# Mutating a minibinder against a DUF4129 domain

The binder covers a helical surface where leucines, isoleucines and tyrosines lie among charged side chains, many of them arginine or lysine. This surface belongs to a DUF4129 domain-containing protein from a Bdellovibrionales bacterium. All structures and binding outcomes here are computed, not measured.

Target: MSQSTAAVEKFEYYVKHLHEVEYGDFKRKLSLYILRLEQAYGNNSPQVKKLIKDMREKAIYSPTGNIEMTRAEILEMAKKI

Starting binder, 81 residues: MDRKKIFEIALKAMRALVAGEGSRKKIVKRAKRELRKYIDNEQKVNEISMIAKGVVVKFGIRDDKELKLFAKETVEFVLDD

Predicted structure:
């Protein structure tokens, strides 16, 4: 029934298992995961579009070297989808 | 499967998007057409081409060294999934 739920669960799995230790590598992979998620949800609703946009902005503007804070915030946003 | 060719197609699309060469829709359409020569799975064709667009348009990646890294990881991420 919900392709959306499966896509979010897969995204959460990938983000939870993203073990890069350099922020640049972490950010690059996270960006790709967010883009894949957007493809699954891109036309669903204005609220989901905004959440995905907020995820992109969090990934772009996170402080350098704070991987765990970024991961936690991204996962918190994903739960709202 | 010719990963080198697929990488080159993704990178060419990203470079064209950065340069503003024509419309984004036409750049993506051309990338899909070229990818179909090497990828039978239409979902993967769509994923690579749309992720390449998002890297430039949504995440604002413009530096060629970074585009190469994103293109390589996009291909690996999509094809190894």
């Amino acid at each position: 029934m919900s392709q959306s739920t499966a896509a979010v669960e897969k995204f959460e799995y990938y983000v939870k298992h993203l073990h890069e230790v350099e922020y640049g590598d972490f950010k690059r992979k996270l960006s790709l995961y967010i883009l894949r998620l957007e493809q699954a949800y891109g036309n669903n609703s204005p609220q989901v579009k905004k959440l995905i946009k907020d995820m992109r902005e969090k990934a772009i503007y996170s402080p350098t070297g704070n991987i765990e804070m970024t991961r936690a915030e991204i996962l918190e946003m994903a739960k709202k989808i | 499967m010719d990963r080198k060719k697929i990488f080159e197609i993704a990178l060419k699309a990203m470079r064209a998007l950065v340069a503003g060469e024509g419309s984004r829709k036409k750049i993506v359409k051309r990338a899909k057409r070229e990818l179909r020569k090497y990828i039978d799975n239409e979902q993967k064709v769509n994923e690579i081409s749309m992720i390449a667009k998002g890297v430039v348009v949504k995440f604002g990646i413009r530096d060629d060294k970074e585009l190469k890294l994103f293109a390589k990881e996009t291909v690996e991420f999509v094809l190894d999934d």

Each mutant is made from the baseline, the best design so far, and compared with it. Mutated residues belong to the binder, and the residues they touch belong to the target.

## Glutamate 47 to phenylalanine

Glu47, in helix 3, forms a salt bridge with Arg36. Does this mutant bind more tightly than the baseline?

Prediction: No, far less tightly. The ring lies against Arg36 and Gln39, but this apparently cannot replace the charge pair.

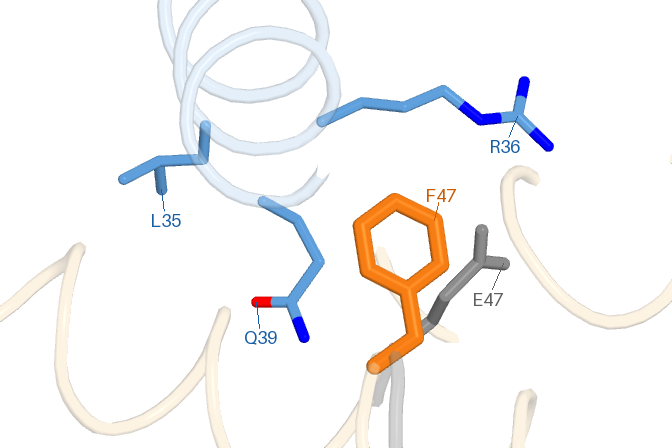
Glutamate 47 to phenylalanine near Arg36 and Gln39, with the old side chain gray, the new one orange and target residues blue. In every panel, a dashed line is a polar contact in that particular model; the text goes by what most predictions agree on, which may be fewer bonds.

## Phenylalanine 70 to glutamate

Phe70, in helix 4, rests against Arg28 and Leu32. Will the target be bound less tightly?

Prediction: Yes, far less tightly. Glu70 pairs with Lys29 and Arg36, but the binder shifts, losing its Glu47 salt bridge and contacts with Leu35. The ring probably helps seat it.

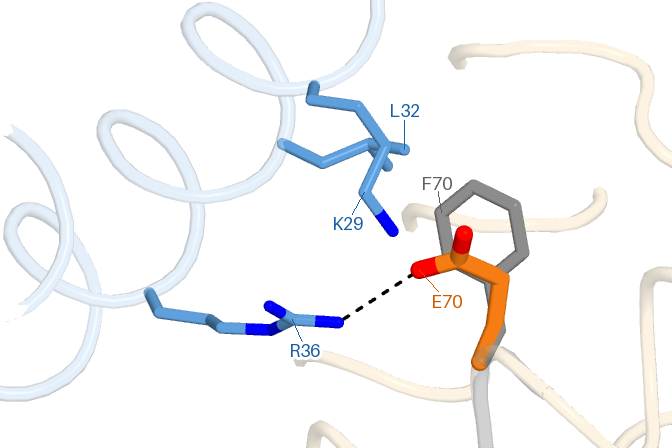
Phenylalanine 70 to glutamate near Lys29, Leu32 and Arg36, with the old binder overlaid on the new pose.

## Glutamate 73 to aspartate

Glu73, in helix 4, lies against Arg28 and Lys29 and forms salt bridges with both. Could shortening it boost binding?

Prediction: Yes, it likely boosts binding. Asp73 bridges only to Arg28, and the binder's Glu47 settles against Arg36. A shorter acid may pair with less loss of flexibility. Asp73 joins the baseline.

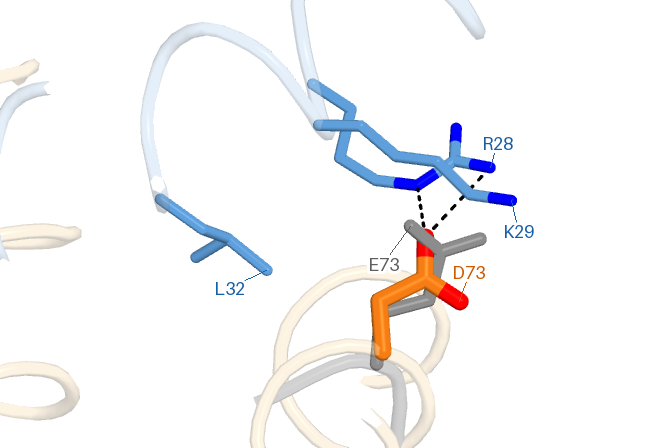
Glutamate 73 to aspartate near Arg28 and Lys29.

## Phenylalanine 59 to arginine

Phe59, in helix 3, nestles among Ser31, Ile34, Leu35, Arg56 and Ile60. Would arginine help or hurt?

Prediction: Hurt. Arg59 hydrogen-bonds to Ser31 and touches Ile60, but loses the other contacts. A charged group probably suits this largely nonpolar patch poorly.

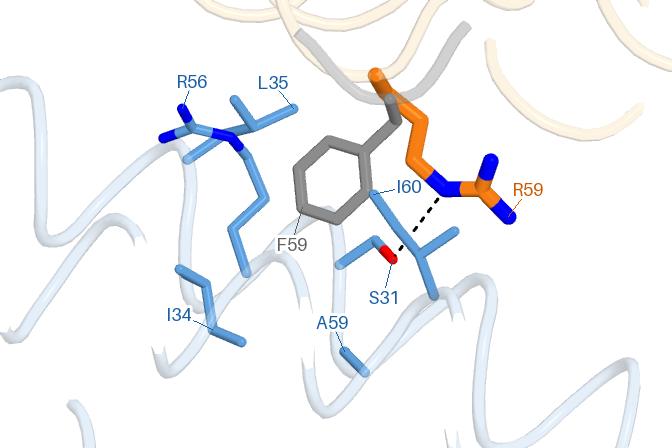
Phenylalanine 59 to arginine near Ser31, Leu35 and Ile60.

## Glycine 54 to phenylalanine

Gly54, in helix 3, only grazes Leu35. Does a ring here give tighter binding?

Prediction: No, much weaker binding. Phe54 meets Leu35, but the binder's Lys58 no longer rests against Leu35 or Arg56. The bulk seems to crowd a close approach.

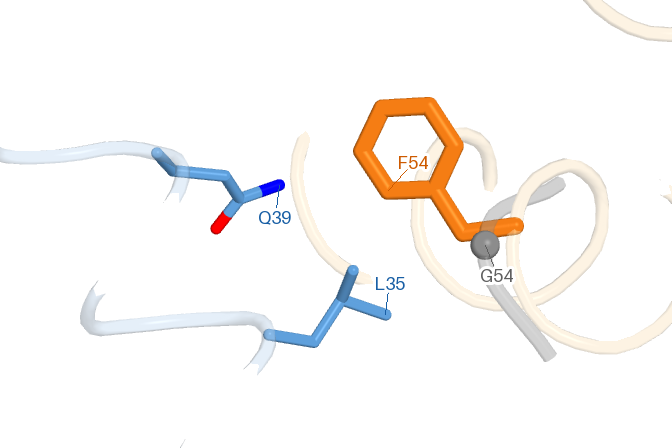
Glycine 54 to phenylalanine near Leu35 and Gln39.

## Methionine 50 to serine

Met50, in helix 3, brushes Gln39. Will serine loosen the binder's hold?

Prediction: Yes, the hold is looser. Ser50 still meets Gln39, so the contacts offer no explanation. Serine's weaker preference for helices may contribute.

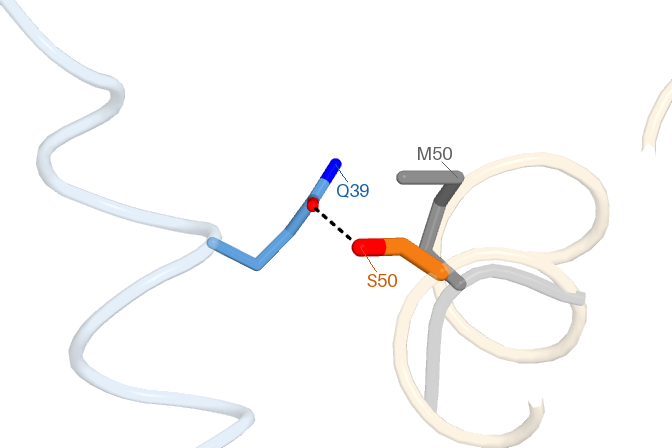
Methionine 50 to serine near Gln39.

## Aspartate 73 to tryptophan

Asp73 pairs with Arg28. Could a large aromatic side chain strengthen binding?

Prediction: No, it likely weakens binding greatly. Trp73 spreads over Arg28, Lys29 and Leu32, and the binder's Glu66 now pairs with Arg28. Neither appears to make up for the small acid at 73.

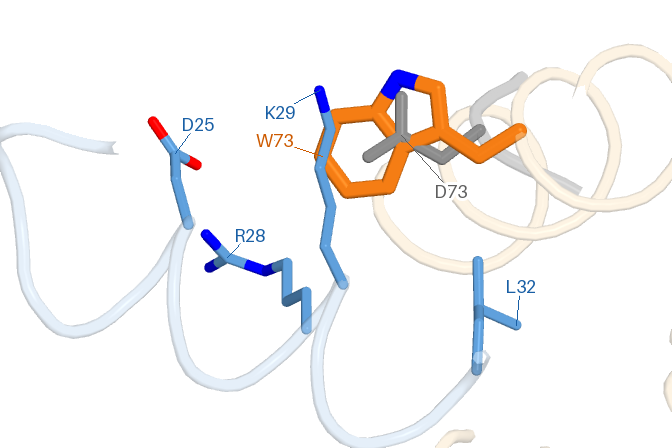
Aspartate 73 to tryptophan near Arg28, Lys29 and Leu32.

## Phenylalanine 70 to tyrosine

In the current baseline, Phe70 touches Arg28, Ser31 and Leu32. Would adding a hydroxyl help or hurt?

Prediction: Help. Tyr70 keeps only the Arg28 contact, so the contacts leave the gain unexplained. A ring with a polar tip may suit the arginine's surroundings. The baseline now carries Tyr70 and Asp73.

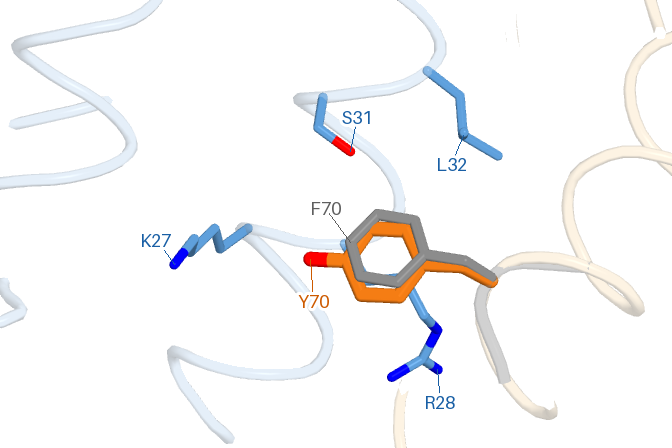
Phenylalanine 70 to tyrosine near Arg28, Ser31 and Leu32.

## Phenylalanine 59 to histidine

Phe59 covers the patch around Ile34, Leu35 and Ile60. Does a histidine mutant bind more tightly?

Prediction: No, far less tightly. His59 keeps most contacts and hydrogen-bonds to the Ser31 backbone, but loses Ile34. Even a ring probably needs to be nonpolar here.

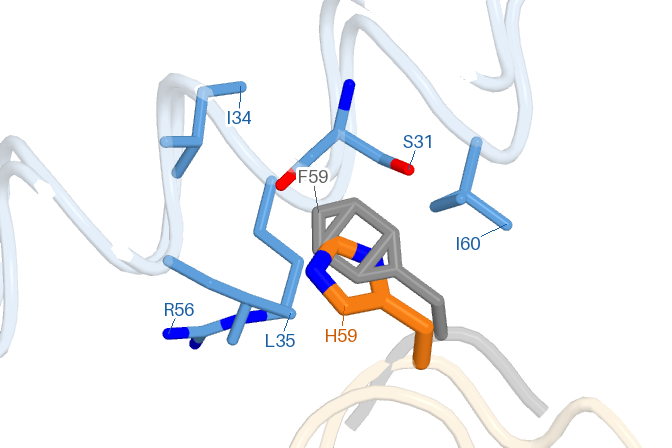
Phenylalanine 59 to histidine near Ser31, Ile34 and Leu35.

## Phenylalanine 59 to glutamate

Phe59 also lies against the positively charged Arg56. Will an acid here bind the target less tightly?

Prediction: Yes, less tightly. Glu59 gains a salt bridge with Arg56 and a hydrogen bond to Ser31, but leaves Ile34, Leu35 and Ile60. Nonpolar contact seems to be worth more.

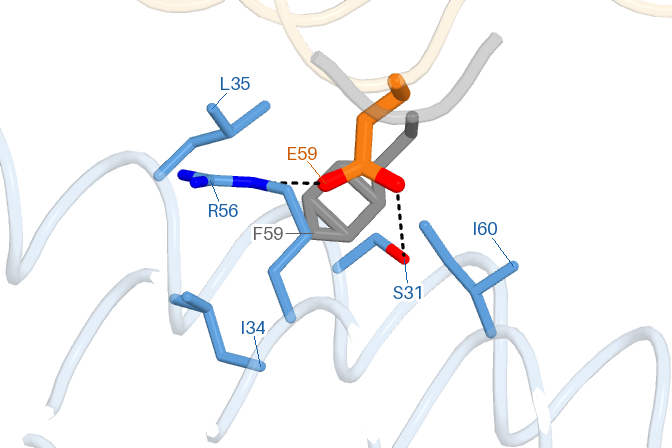
Phenylalanine 59 to glutamate near Ser31, Leu35 and Arg56.

## Leucine 69 to glutamate

Leu69, in helix 4, leans on Arg28. Could a negative charge boost binding?

Prediction: No, binding likely stays about level. Glu69 keeps the contact and adds a salt bridge, perhaps of little value because the binder's Asp73 already pairs with Arg28. Leu69 stays.

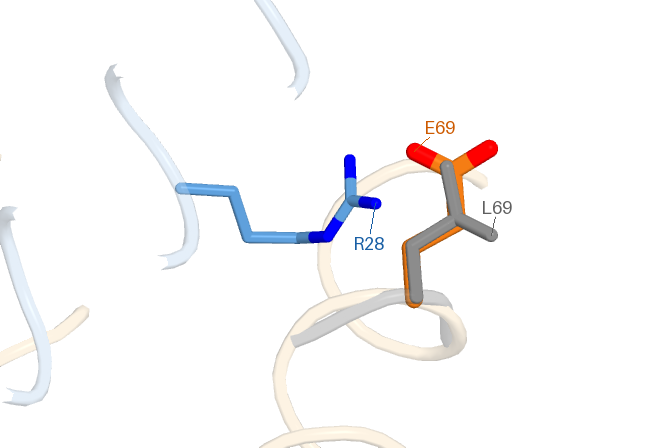
Leucine 69 to glutamate near Arg28.

## Tyrosine 70 to tryptophan

Tyr70 rests against Arg28. Would a larger ring help or hurt?

Prediction: Hurt. Trp70 also reaches Ser31, Leu32 and Ile60, but the binder's Phe59 loses touch with Ile34. The extra bulk may disturb the neighboring fit.

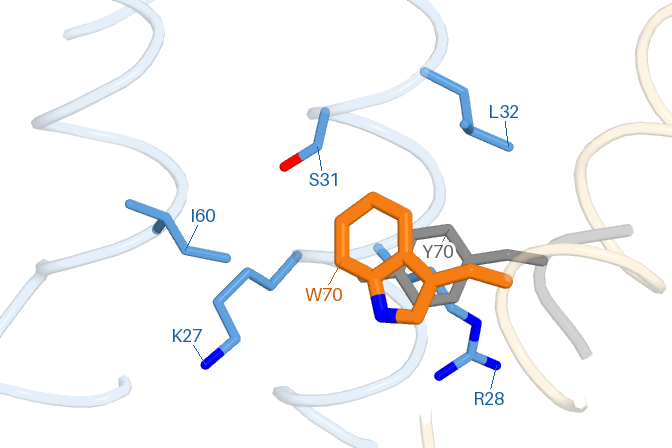
Tyrosine 70 to tryptophan near Arg28, Leu32 and Ile60.

## Methionine 50 to tyrosine

Met50 makes only glancing contact with Gln39. Does the tyrosine mutant bind more tightly?

Prediction: No, about as tightly. Tyr50 lies along Glu38 and Gln39 and hydrogen-bonds to Glu38, but these contacts may be too exposed to matter. Met50 stays.

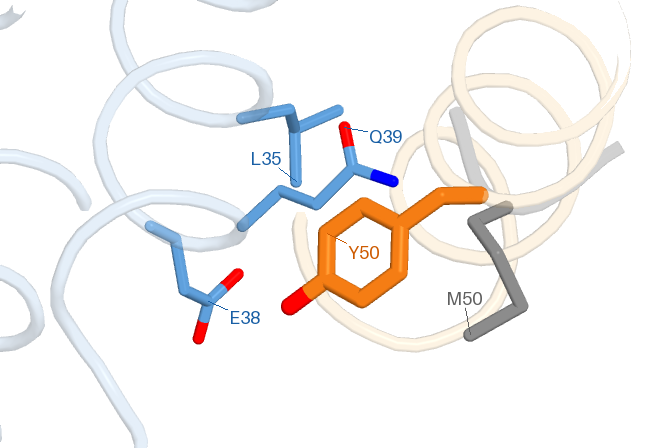
Methionine 50 to tyrosine near Glu38 and Gln39.

## Aspartate 73 to glutamine

Asp73 offers Arg28 a negative charge. Will a neutral amide weaken binding?

Prediction: Yes, greatly. Gln73 touches Arg28 and Lys29 without a salt bridge, and the binder's Phe77 loses contact with Tyr14. As with tryptophan, the missing charge is a likely cause.

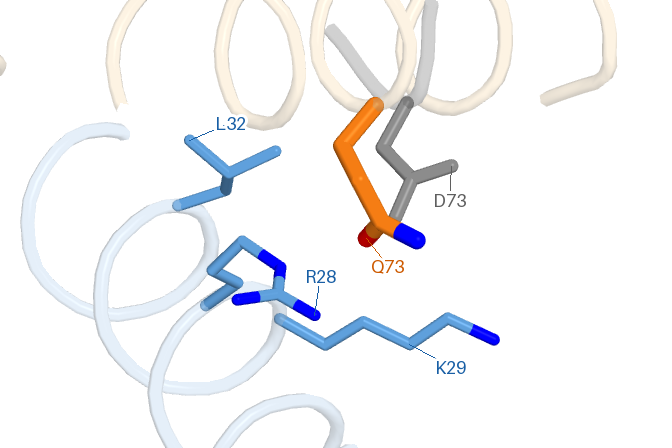
Aspartate 73 to glutamine near Arg28 and Lys29.

## Isoleucine 61 to leucine

Ile61, in the loop between helices 3 and 4, skims Lys27. Could its isomer improve binding?

Prediction: No, it likely reduces binding sharply. Leu61 makes no lasting target contact, while the binder's Lys58 loses Leu35 and its Phe59 loses Ile34. Isoleucine's shape may help position these neighbors.

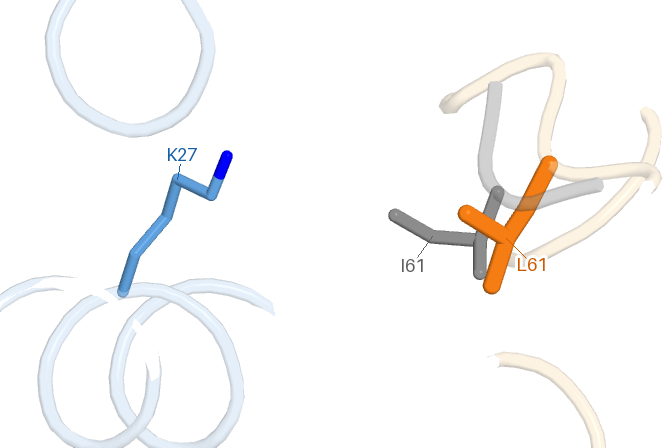
Isoleucine 61 to leucine near Lys27.

## Lysine 58 to tryptophan

Lys58, in helix 3, lies against Leu35 and pairs with Glu38, but also sits against the like-charged Arg56. Would tryptophan help or hurt?

Prediction: Hurt, and by a lot. Trp58 touches Ile34, Leu35, Glu38 and Arg56. Losing the salt bridge probably outweighs any relief from repulsion.

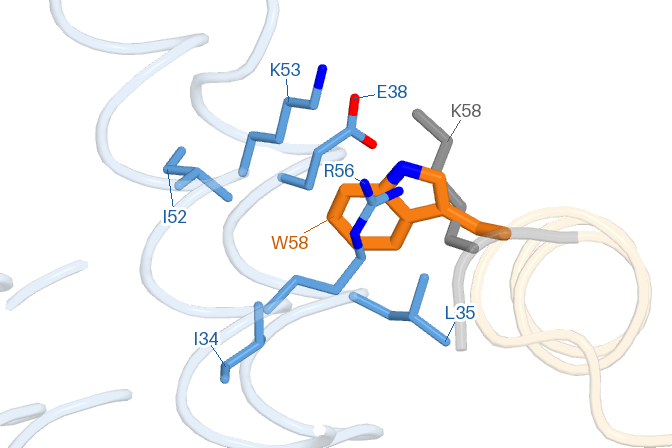
Lysine 58 to tryptophan near Leu35, Glu38 and Arg56.

## Aspartate 73 to glutamate

Asp73 bridges to Arg28 alone. With Tyr70 now in the binder, does restoring glutamate give tighter binding?

Prediction: No, weaker binding. Glu73 again pairs with both Arg28 and Lys29, while the binder's Glu47 stops resting against Arg36. Length, as well as charge, seems to matter.

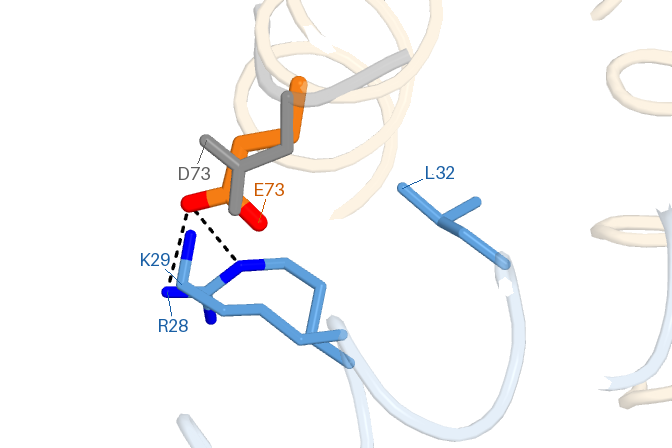
Aspartate 73 to glutamate near Arg28 and Lys29.

## Valine 78 to leucine

Val78, in helix 4, just reaches Arg36. Will the leucine mutant hold the target less tightly?

Prediction: Yes, less tightly. Leu78 makes fuller contact with Arg36, which does not explain the loss. It may crowd an arginine that already has several partners.

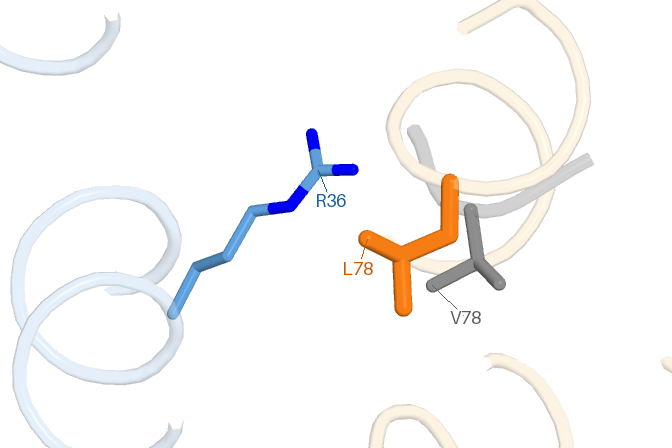
Valine 78 to leucine near Arg36.

## Threonine 74 to glutamate

Thr74, in helix 4, lightly touches Leu32. Could glutamate boost binding?

Prediction: No, it likely reduces binding. Glu74 lies against Leu32 and forms no salt bridge, so it probably pays for placing an unpaired charge beside a nonpolar side chain.

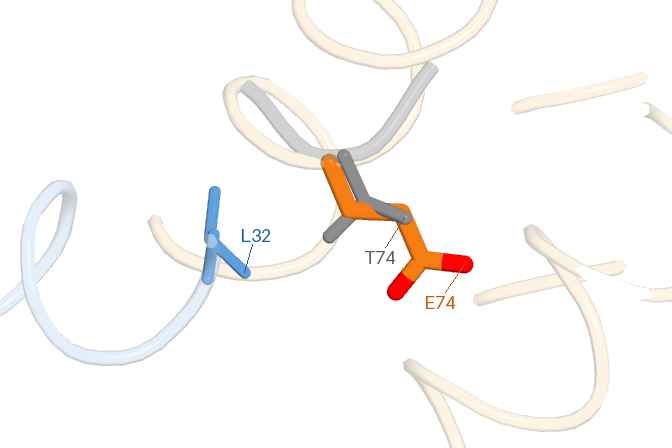
Threonine 74 to glutamate near Leu32.

## The best design

The best design carries glutamate 73 to aspartate and phenylalanine 70 to tyrosine. It is predicted to bind far better than the starting binder, and its interface is modelled with confidence.

Final binder: MDRKKIFEIALKAMRALVAGEGSRKKIVKRAKRELRKYIDNEQKVNEISMIAKGVVVKFGIRDDKELKLYAKDTVEFVLDD

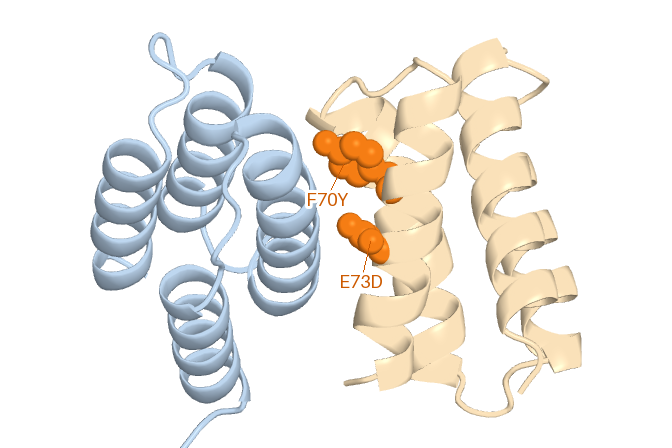
The final complex, with the target pale blue, the binder pale orange and the changed side chains as orange spheres.

## What this target wants from a binder

The predictions favor a nonpolar center with well-placed charges around it. Phenylalanine at binder position 59 covers the target's Ile34, Leu35 and Ile60, and outperforms every polar or charged replacement tried. At 70, a ring beside the target's Arg28 is preferred, with tyrosine the best tested.

The favored charges are a short acid at 73 for the target's Arg28, glutamate at 47 for its Arg36, and lysine at 58 for its Glu38. The binder's Ile51, Phe77 and Asp81 also line the modelled interface but are untested: Ile51 meets Leu35, Phe77 lies among Tyr14, Leu32, Tyr33 and Arg36, and Asp81 pairs with Lys10 and Arg36.

The predictions also favor keeping glycine at 54, isoleucine at 61, threonine at 74 and valine at 78. Position 69 tolerates glutamate, and 50 tolerates tyrosine but not serine. Avoid trading the favored charges for bulky rings, adding bulk at close approaches, or putting charge against the target's nonpolar residues. Here, extra contacts alone are a poor guide to predicted binding.